# A nanobody against a cupin barrel protein

A tryptophan on a strand of the target offers a binder two kinds of chemistry: a broad aromatic ring to lean against, and backbone groups that can form hydrogen bonds. The target is a Cupin 2 conserved barrel domain-containing protein from Xanthomonadaceae, and the binder is a nanobody. Every structure and binding effect described here is computed, not measured.

Target sequence: MTRFQLLAICLTATLATNAFAQDMAATAGDKARVVLDNARVRVIELNMPPGSSTGVHSHGDNLVVFLTGGSAVQTMADGTTKTIERKPGEVSWSDPVTHDTKNTGKSATRTLVIELKDAAP

Starting nanobody: DVQLQASGGGSVQAGGSLRLSCVASQNILSFIMMGWYRQVPGSQRERVALIVLTNIEYAGSVEGRFTISRDNAKNSIYLQMNNLKPEDSAVYYCRAVNLRSYWGQGTQVTVSS

Modelled complex:
Amino acid sequence: MTRFQLLAICLTATLATNAFAQDMAATAGDKARVVLDNARVRVIELNMPPGSSTGVHSHGDNLVVFLTGGSAVQTMADGTTKTIERKPGEVSWSDPVTHDTKNTGKSATRTLVIELKDAAP
Amino acid sequence: DVQLQASGGGSVQAGGSLRLSCVASQNILSFIMMGWYRQVPGSQRERVALIVLTNIEYAGSVEGRFTISRDNAKNSIYLQMNNLKPEDSAVYYCRAVNLRSYWGQGTQVTVSS
């Protein structure tokens, strides 16, 4: 006695889940505010209290404008760390990366993260 | 269309110096970033020295030995490489970024021990 009821279960197992790059606008929660998003750039204002972290996230090419100075530690995907010290008004460039950034300073930091988009013609 | 022409590579003994040049086909004040990357076979390109608006950044392995500079009148950036080490041997690429990224063809630097 053949039962066709088993075929429906097999169809539910085909959902492929793709790992997506983690977006800082989501992982940083209320510390991140999108202030511009167009076809060319997205600008995120980060306000990070002392000791807070962005969560693990990925970027393409971007630059960071340090509106305040600050100290941070970045933890890379392989577990290695990098110490960052910046003065107010500094601008830094970032190649594509997956990392977590923690404010290790005594004061809140405020930065603009300017993400570049490759615009199609 | 942006074109970048890199030059100045060559062979040198350890401890020697080289100066790389990169000439852009347009006004370099139009770029957010210009700089130098390098690549050895089998590895990803790695940053060496960048000018990002008013800021200069160096890879830790070259800080104190390499100096990046800009000449707006000549639409050029330069990399002065002093106290060269065999580990600095690579193809060096000039990069410029506005809302698109542009790469030069690369120039070979070979440092013999």

That tryptophan is the target's Trp93. Numbering runs sequentially along each chain, without an antibody scheme. Each mutant carries one replacement in the nanobody and is compared with the parent, the best design up to that point.

## E57L

What happens if Glu57 in CDR2 becomes leucine? The mutant ranks far lower. Glutamate rests against the target's Ser92 and hydrogen-bonds to the Trp93 backbone, which leucine's side chain cannot do. The mutant has no reliable pose, so blaming the lost bond is an inference.

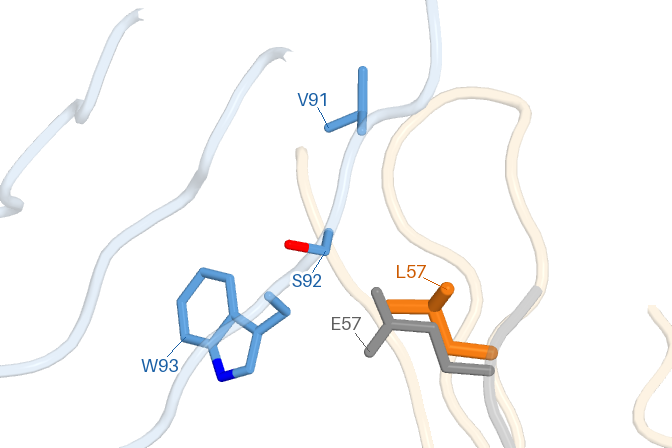
E57L near the target's Val91, Ser92 and Trp93, with the old side chain gray, the new one orange and target residues blue. Here and below, any dashes link polar atoms that lie close in one sampled model; the discussion ignores those that don't recur across predictions.

## E57V

How does the shorter valine fare here? It ranks lower, though less severely than leucine. The binding pose is again uncertain, and valine likewise has no polar group to offer the target's backbone.

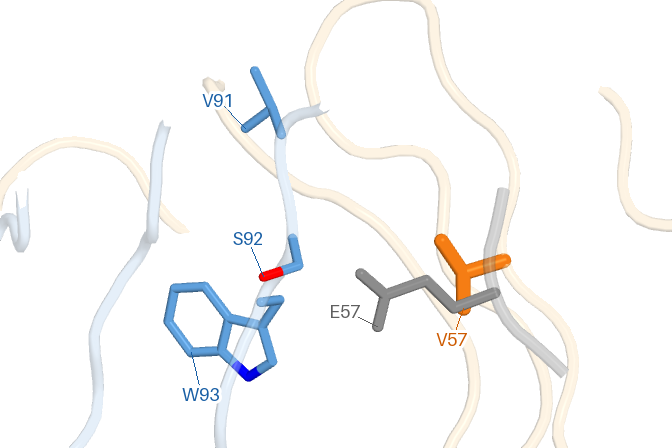
E57V beside the target's Val91, Ser92 and Trp93.

## L99A

What comes of trimming Leu99 in CDR3 to alanine? The ranking hardly moves. Leucine lies against the target's Arg40, whereas alanine makes no lasting contact, so that packing seems to contribute little. The parent is kept.

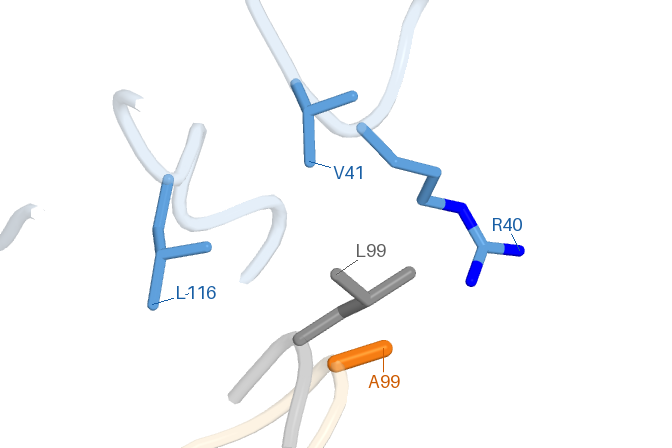
L99A with the target's Arg40, Val41 and Leu116.

## N55F

Suppose Asn55 in CDR2 becomes phenylalanine: what follows? The modelled interaction stays about as strong. Asparagine touches the target's Val91 and hydrogen-bonds to its backbone; the ring instead spreads over Gly89, Glu90 and Val91, while the binder's Arg47 gains a salt bridge to the target's Asp95. These gains may offset the lost bond. Asn55 stays.

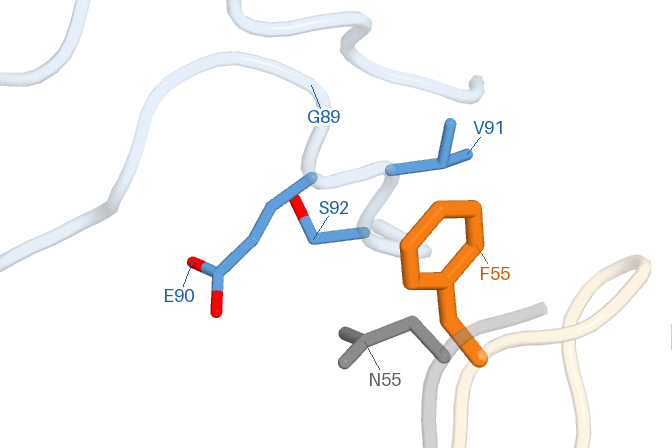
N55F alongside the target's Gly89, Glu90, Val91 and Ser92.

## R95Y

What does tyrosine do in place of Arg95 in CDR3? The modelled interaction gets much weaker. The binder's arginine forms salt bridges with Asp61 and Asp95, both on target loops. Tyrosine has no charge to pair with them, a likely reason why no convincing pose emerges.

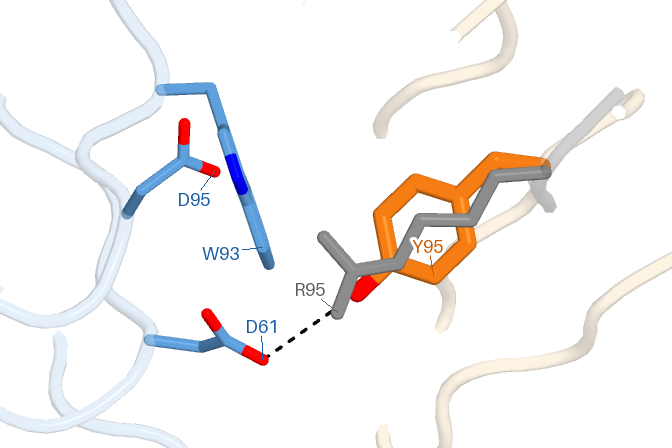
R95Y with the target's Asp61, Trp93 and Asp95.

## L99Q

How does glutamine compare with Leu99? The two rank about equally. Glutamine keeps the packing against the target's Arg40 and adds a hydrogen bond, perhaps no better than those both groups could make with water. Leucine remains.

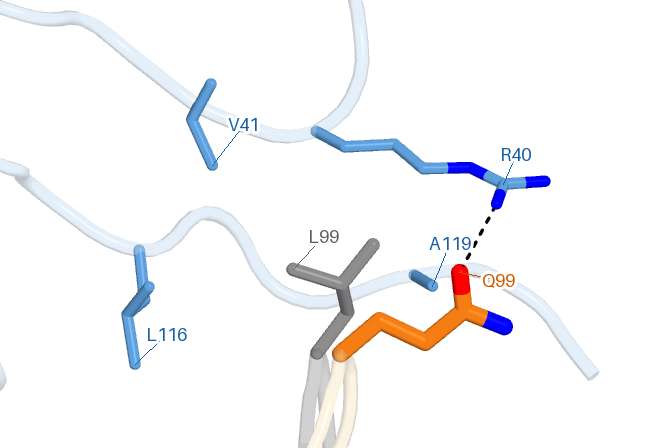
L99Q near the target's Arg40, Val41, Leu116 and Ala119.

## E57I

And isoleucine in place of Glu57? This mutant ranks lower. As with leucine and valine, no dependable pose is found. Hydrophobic side chains of different shapes all lose ground, suggesting that glutamate's polarity or charge is what counts.

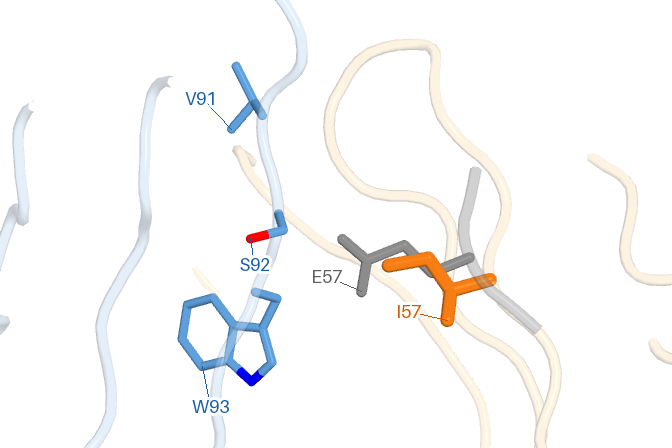
E57I next to the target's Val91, Ser92 and Trp93.

## V52T

What if Val52 in CDR2 becomes threonine? The modelled interaction gets stronger, and this mutant becomes the parent. Valine leans on the target's Trp93; threonine, similar in shape but bearing a hydroxyl, settles against Val91 and hydrogen-bonds to its backbone. That bond plausibly drives the gain, although other contacts shift too.

The binder's Thr54 now meets Glu90, and its Arg47 trades a bond to the Trp93 backbone for a salt bridge with Asp95, while nearing the like-charged Lys82. The binder's Ile32 also lets go of Leu116, and its Glu57 leaves Ser92.

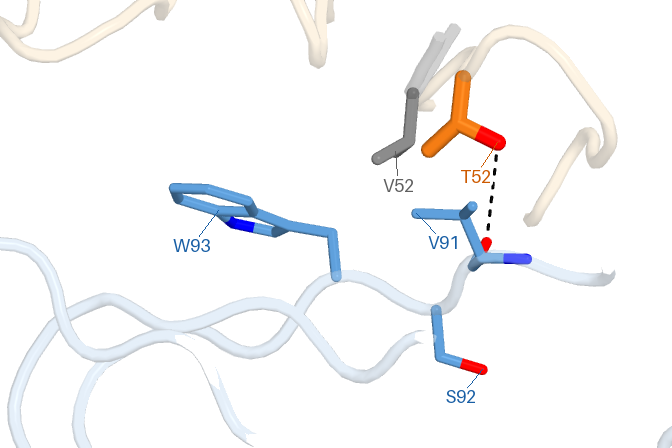
V52T with the target's Val91, Ser92 and Trp93.

## S101T

Where does threonine at Ser101 in CDR3 leave the design? It ranks level with the parent, which is retained. Either side chain only grazes the target's Asp118, so the extra methyl group probably has little to act on.

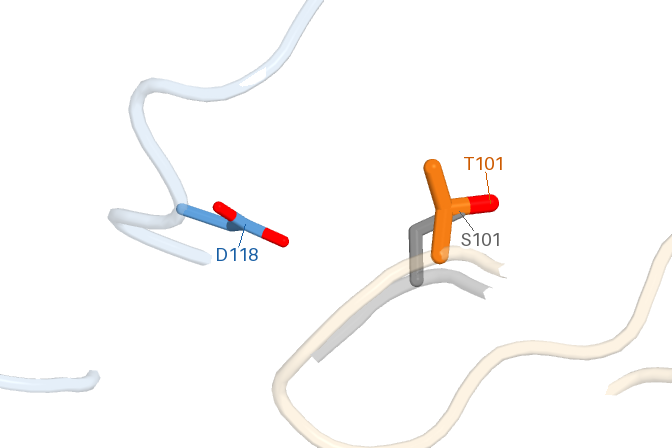
S101T and the target's Asp118.

## R95K

What is the effect of exchanging Arg95 for lysine? The mutant ranks lower. Lysine keeps the salt bridges to the target's Asp61 and Asp95, and the binder's Ser101 even gains a hydrogen bond to Asp61. However, Thr52 loses its bond to the target's Val91, and Thr54 comes away from Glu90. Arginine's longer, flatter side chain may position the nanobody in a way that charge alone cannot.

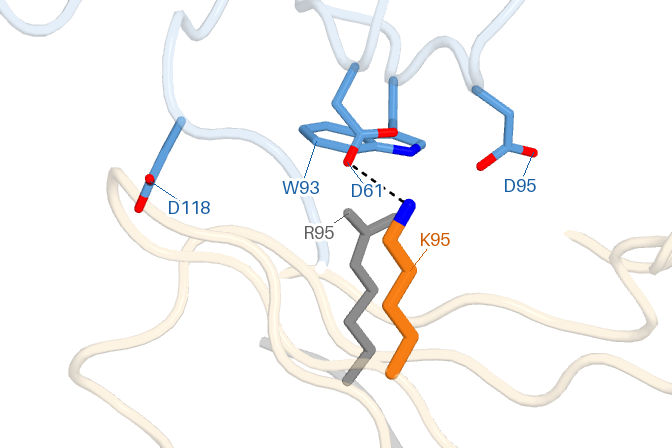
R95K among the target's Asp61, Trp93, Asp95 and Asp118.

## T54K

How does lysine do at Thr54 in CDR2? The modelled interaction weakens. Threonine sits against the target's Glu90 and hydrogen-bonds to the Val91 backbone. Lysine might be expected to pair with that glutamate, yet it holds no steady contact, and neighbouring Thr52 loses its own bond to Val91. A compact residue seems to fit this strand better.

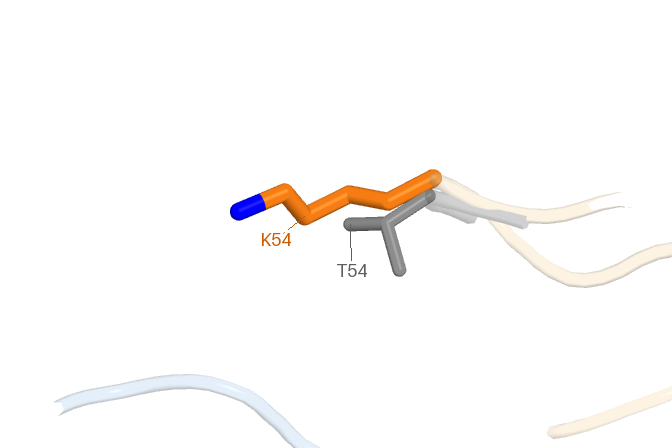
T54K, with the old binder laid onto the new pose and no target residue close enough to draw.

## I32T

What follows when Ile32 in CDR1 becomes threonine? The design ranks lower. Both side chains touch the target's Leu63, so the contacts alone do not explain the drop. A hydroxyl may simply be poorly suited to a hydrophobic neighbour.

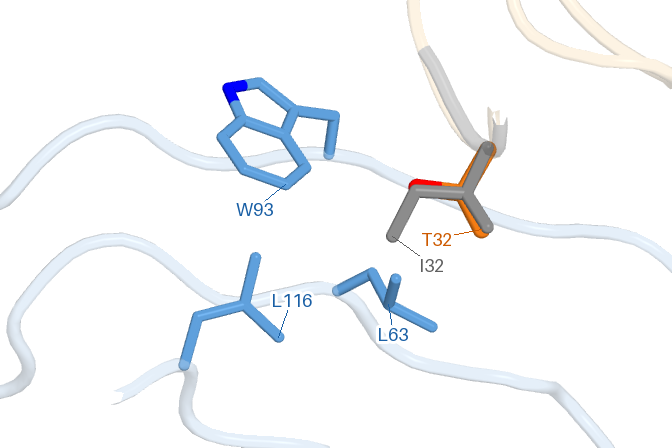
I32T near the target's Leu63, Trp93 and Leu116.

## V97L

What about lengthening Val97 in CDR3 to leucine? The mutant ranks much lower. Valine fits against the target's Trp93, but with leucine the complex cannot be placed with confidence. Since both are hydrophobic, size or branching is the likely difficulty.

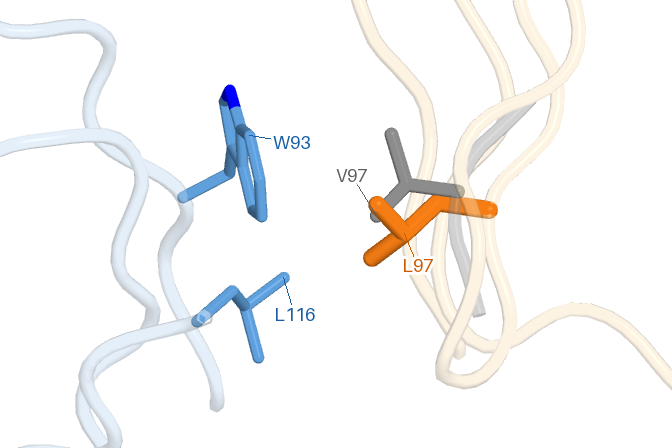
V97L with the target's Trp93 and Leu116.

## L50W

What does tryptophan do at Leu50 in CDR2? This mutant ranks higher and takes over as the parent. Both residues contact the target's Trp93, but the aromatic ring offers a broader surface. The binder's Arg47 also regains its bond to the Trp93 backbone, packs against Trp93 and Ser94, and moves clear of Lys82. The ring and this rearrangement may both contribute.

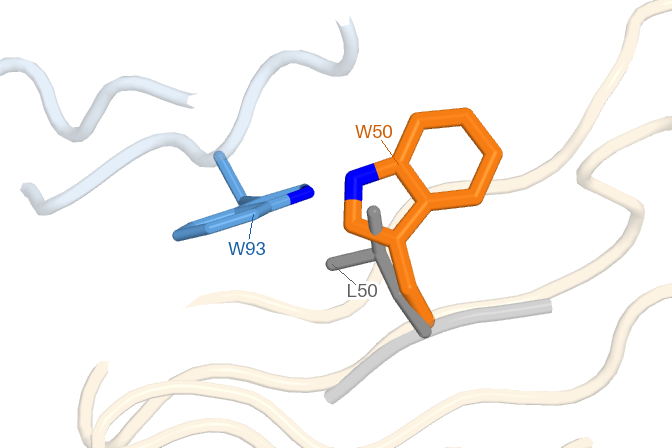
L50W against the target's Trp93.

## N55S

How does the design respond when Asn55 shrinks to serine? The modelled interaction becomes far weaker. Asparagine in this parent lies on the target's Glu90 and bonds to the Val91 backbone, while serine scarcely reaches either. The binder's Arg100 also approaches the target's Arg40, bringing like charges together. Serine is probably too short, whereas phenylalanine, in the starting design, still covered the strand.

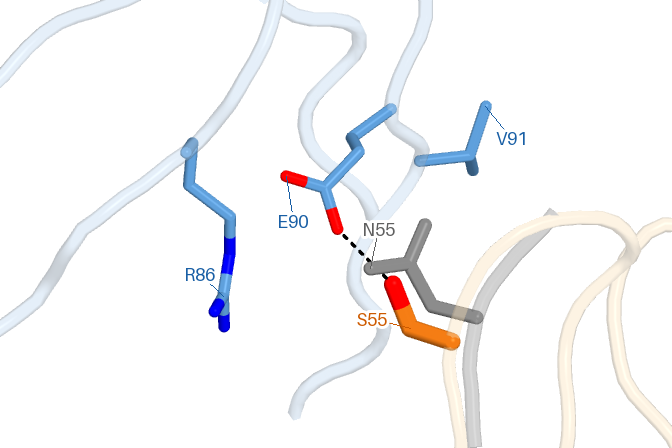
N55S with the target's Arg86, Glu90 and Val91.

## I32V

What happens with valine at Ile32? The mutant ranks higher and is carried forward as the parent. Contact with the target's Leu63 persists, and the binder's Arg47 slips off Ser94, neither of which explains the gain. Since the similarly shaped threonine ranks lower, the position appears to prefer a side chain that is both small and nonpolar.

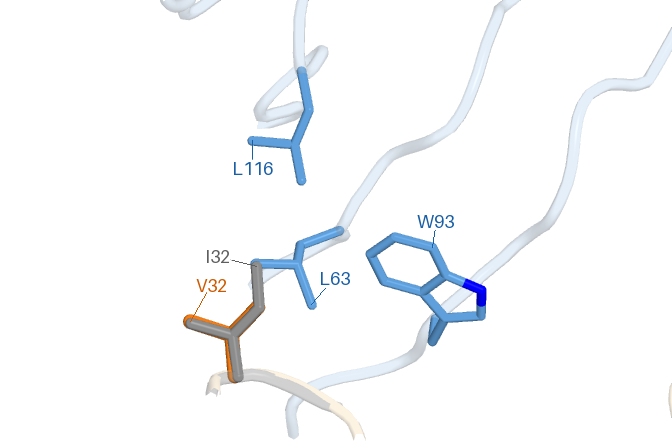
I32V near the target's Leu63, Trp93 and Leu116.

## N55H

Where does histidine at Asn55 place the design? It ranks far below the parent. Asparagine now hydrogen-bonds to the target's Glu90 as well as the Val91 backbone. Histidine gives up both for contact with Arg86, and the binder's Arg47 stops packing on Trp93. Staying on the Glu90–Val91 stretch seems to be what matters, though phenylalanine's neutral result comes from a different parent.

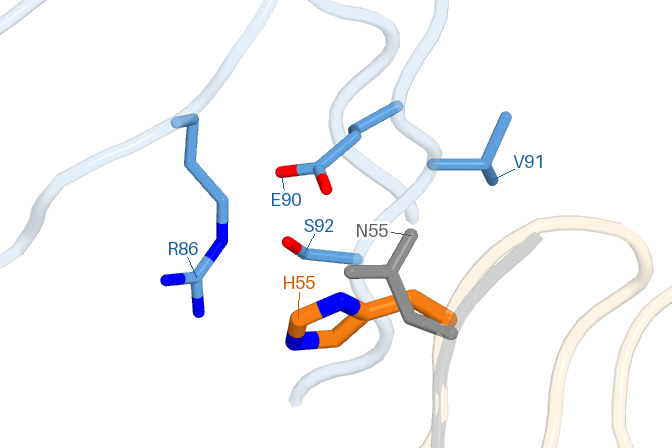
N55H beside the target's Arg86, Glu90, Val91 and Ser92.

## What this target wants

The best design combines V52T, L50W and I32V. It ranks far higher than the starting nanobody, and its predicted interface is confident.

Final nanobody: DVQLQASGGGSVQAGGSLRLSCVASQNILSFVMMGWYRQVPGSQRERVAWITLTNIEYAGSVEGRFTISRDNAKNSIYLQMNNLKPEDSAVYYCRAVNLRSYWGQGTQVTVSS

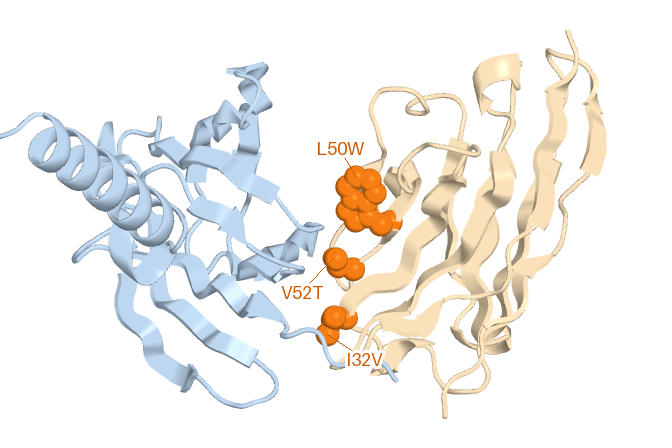
The whole final complex, with the target pale blue, the binder pale orange and the side chains that differ from the start as orange spheres.

The predictions favor a nonpolar cradle for the target's Trp93, made of the binder's Met33, a broad Trp50 and a compact Val97. Against the target's Leu63, they favor the small, hydrophobic Val32. Along the target's Glu90 and Val91, they favor short polar side chains, with Thr52, Thr54 and Asn55 each bonding to the Val91 backbone.

Charge pairing surrounds this core. The binder's Arg95 engages the target's Asp61 and Asp95, with framework residues Tyr37 and Arg47 also holding Asp95. The binder's Glu57, which ends up in a salt bridge with the target's Arg86, is best left acidic. Binder positions 99 and 101 tolerate the replacements tried but gain nothing from them.

The predictions argue against aliphatic side chains at binder position 57, tyrosine or even lysine at 95, and leucine at 97. They also disfavor threonine at 32, lysine at 54, and serine or histidine at 55, where the side chain appears to need a hold on the target's strand.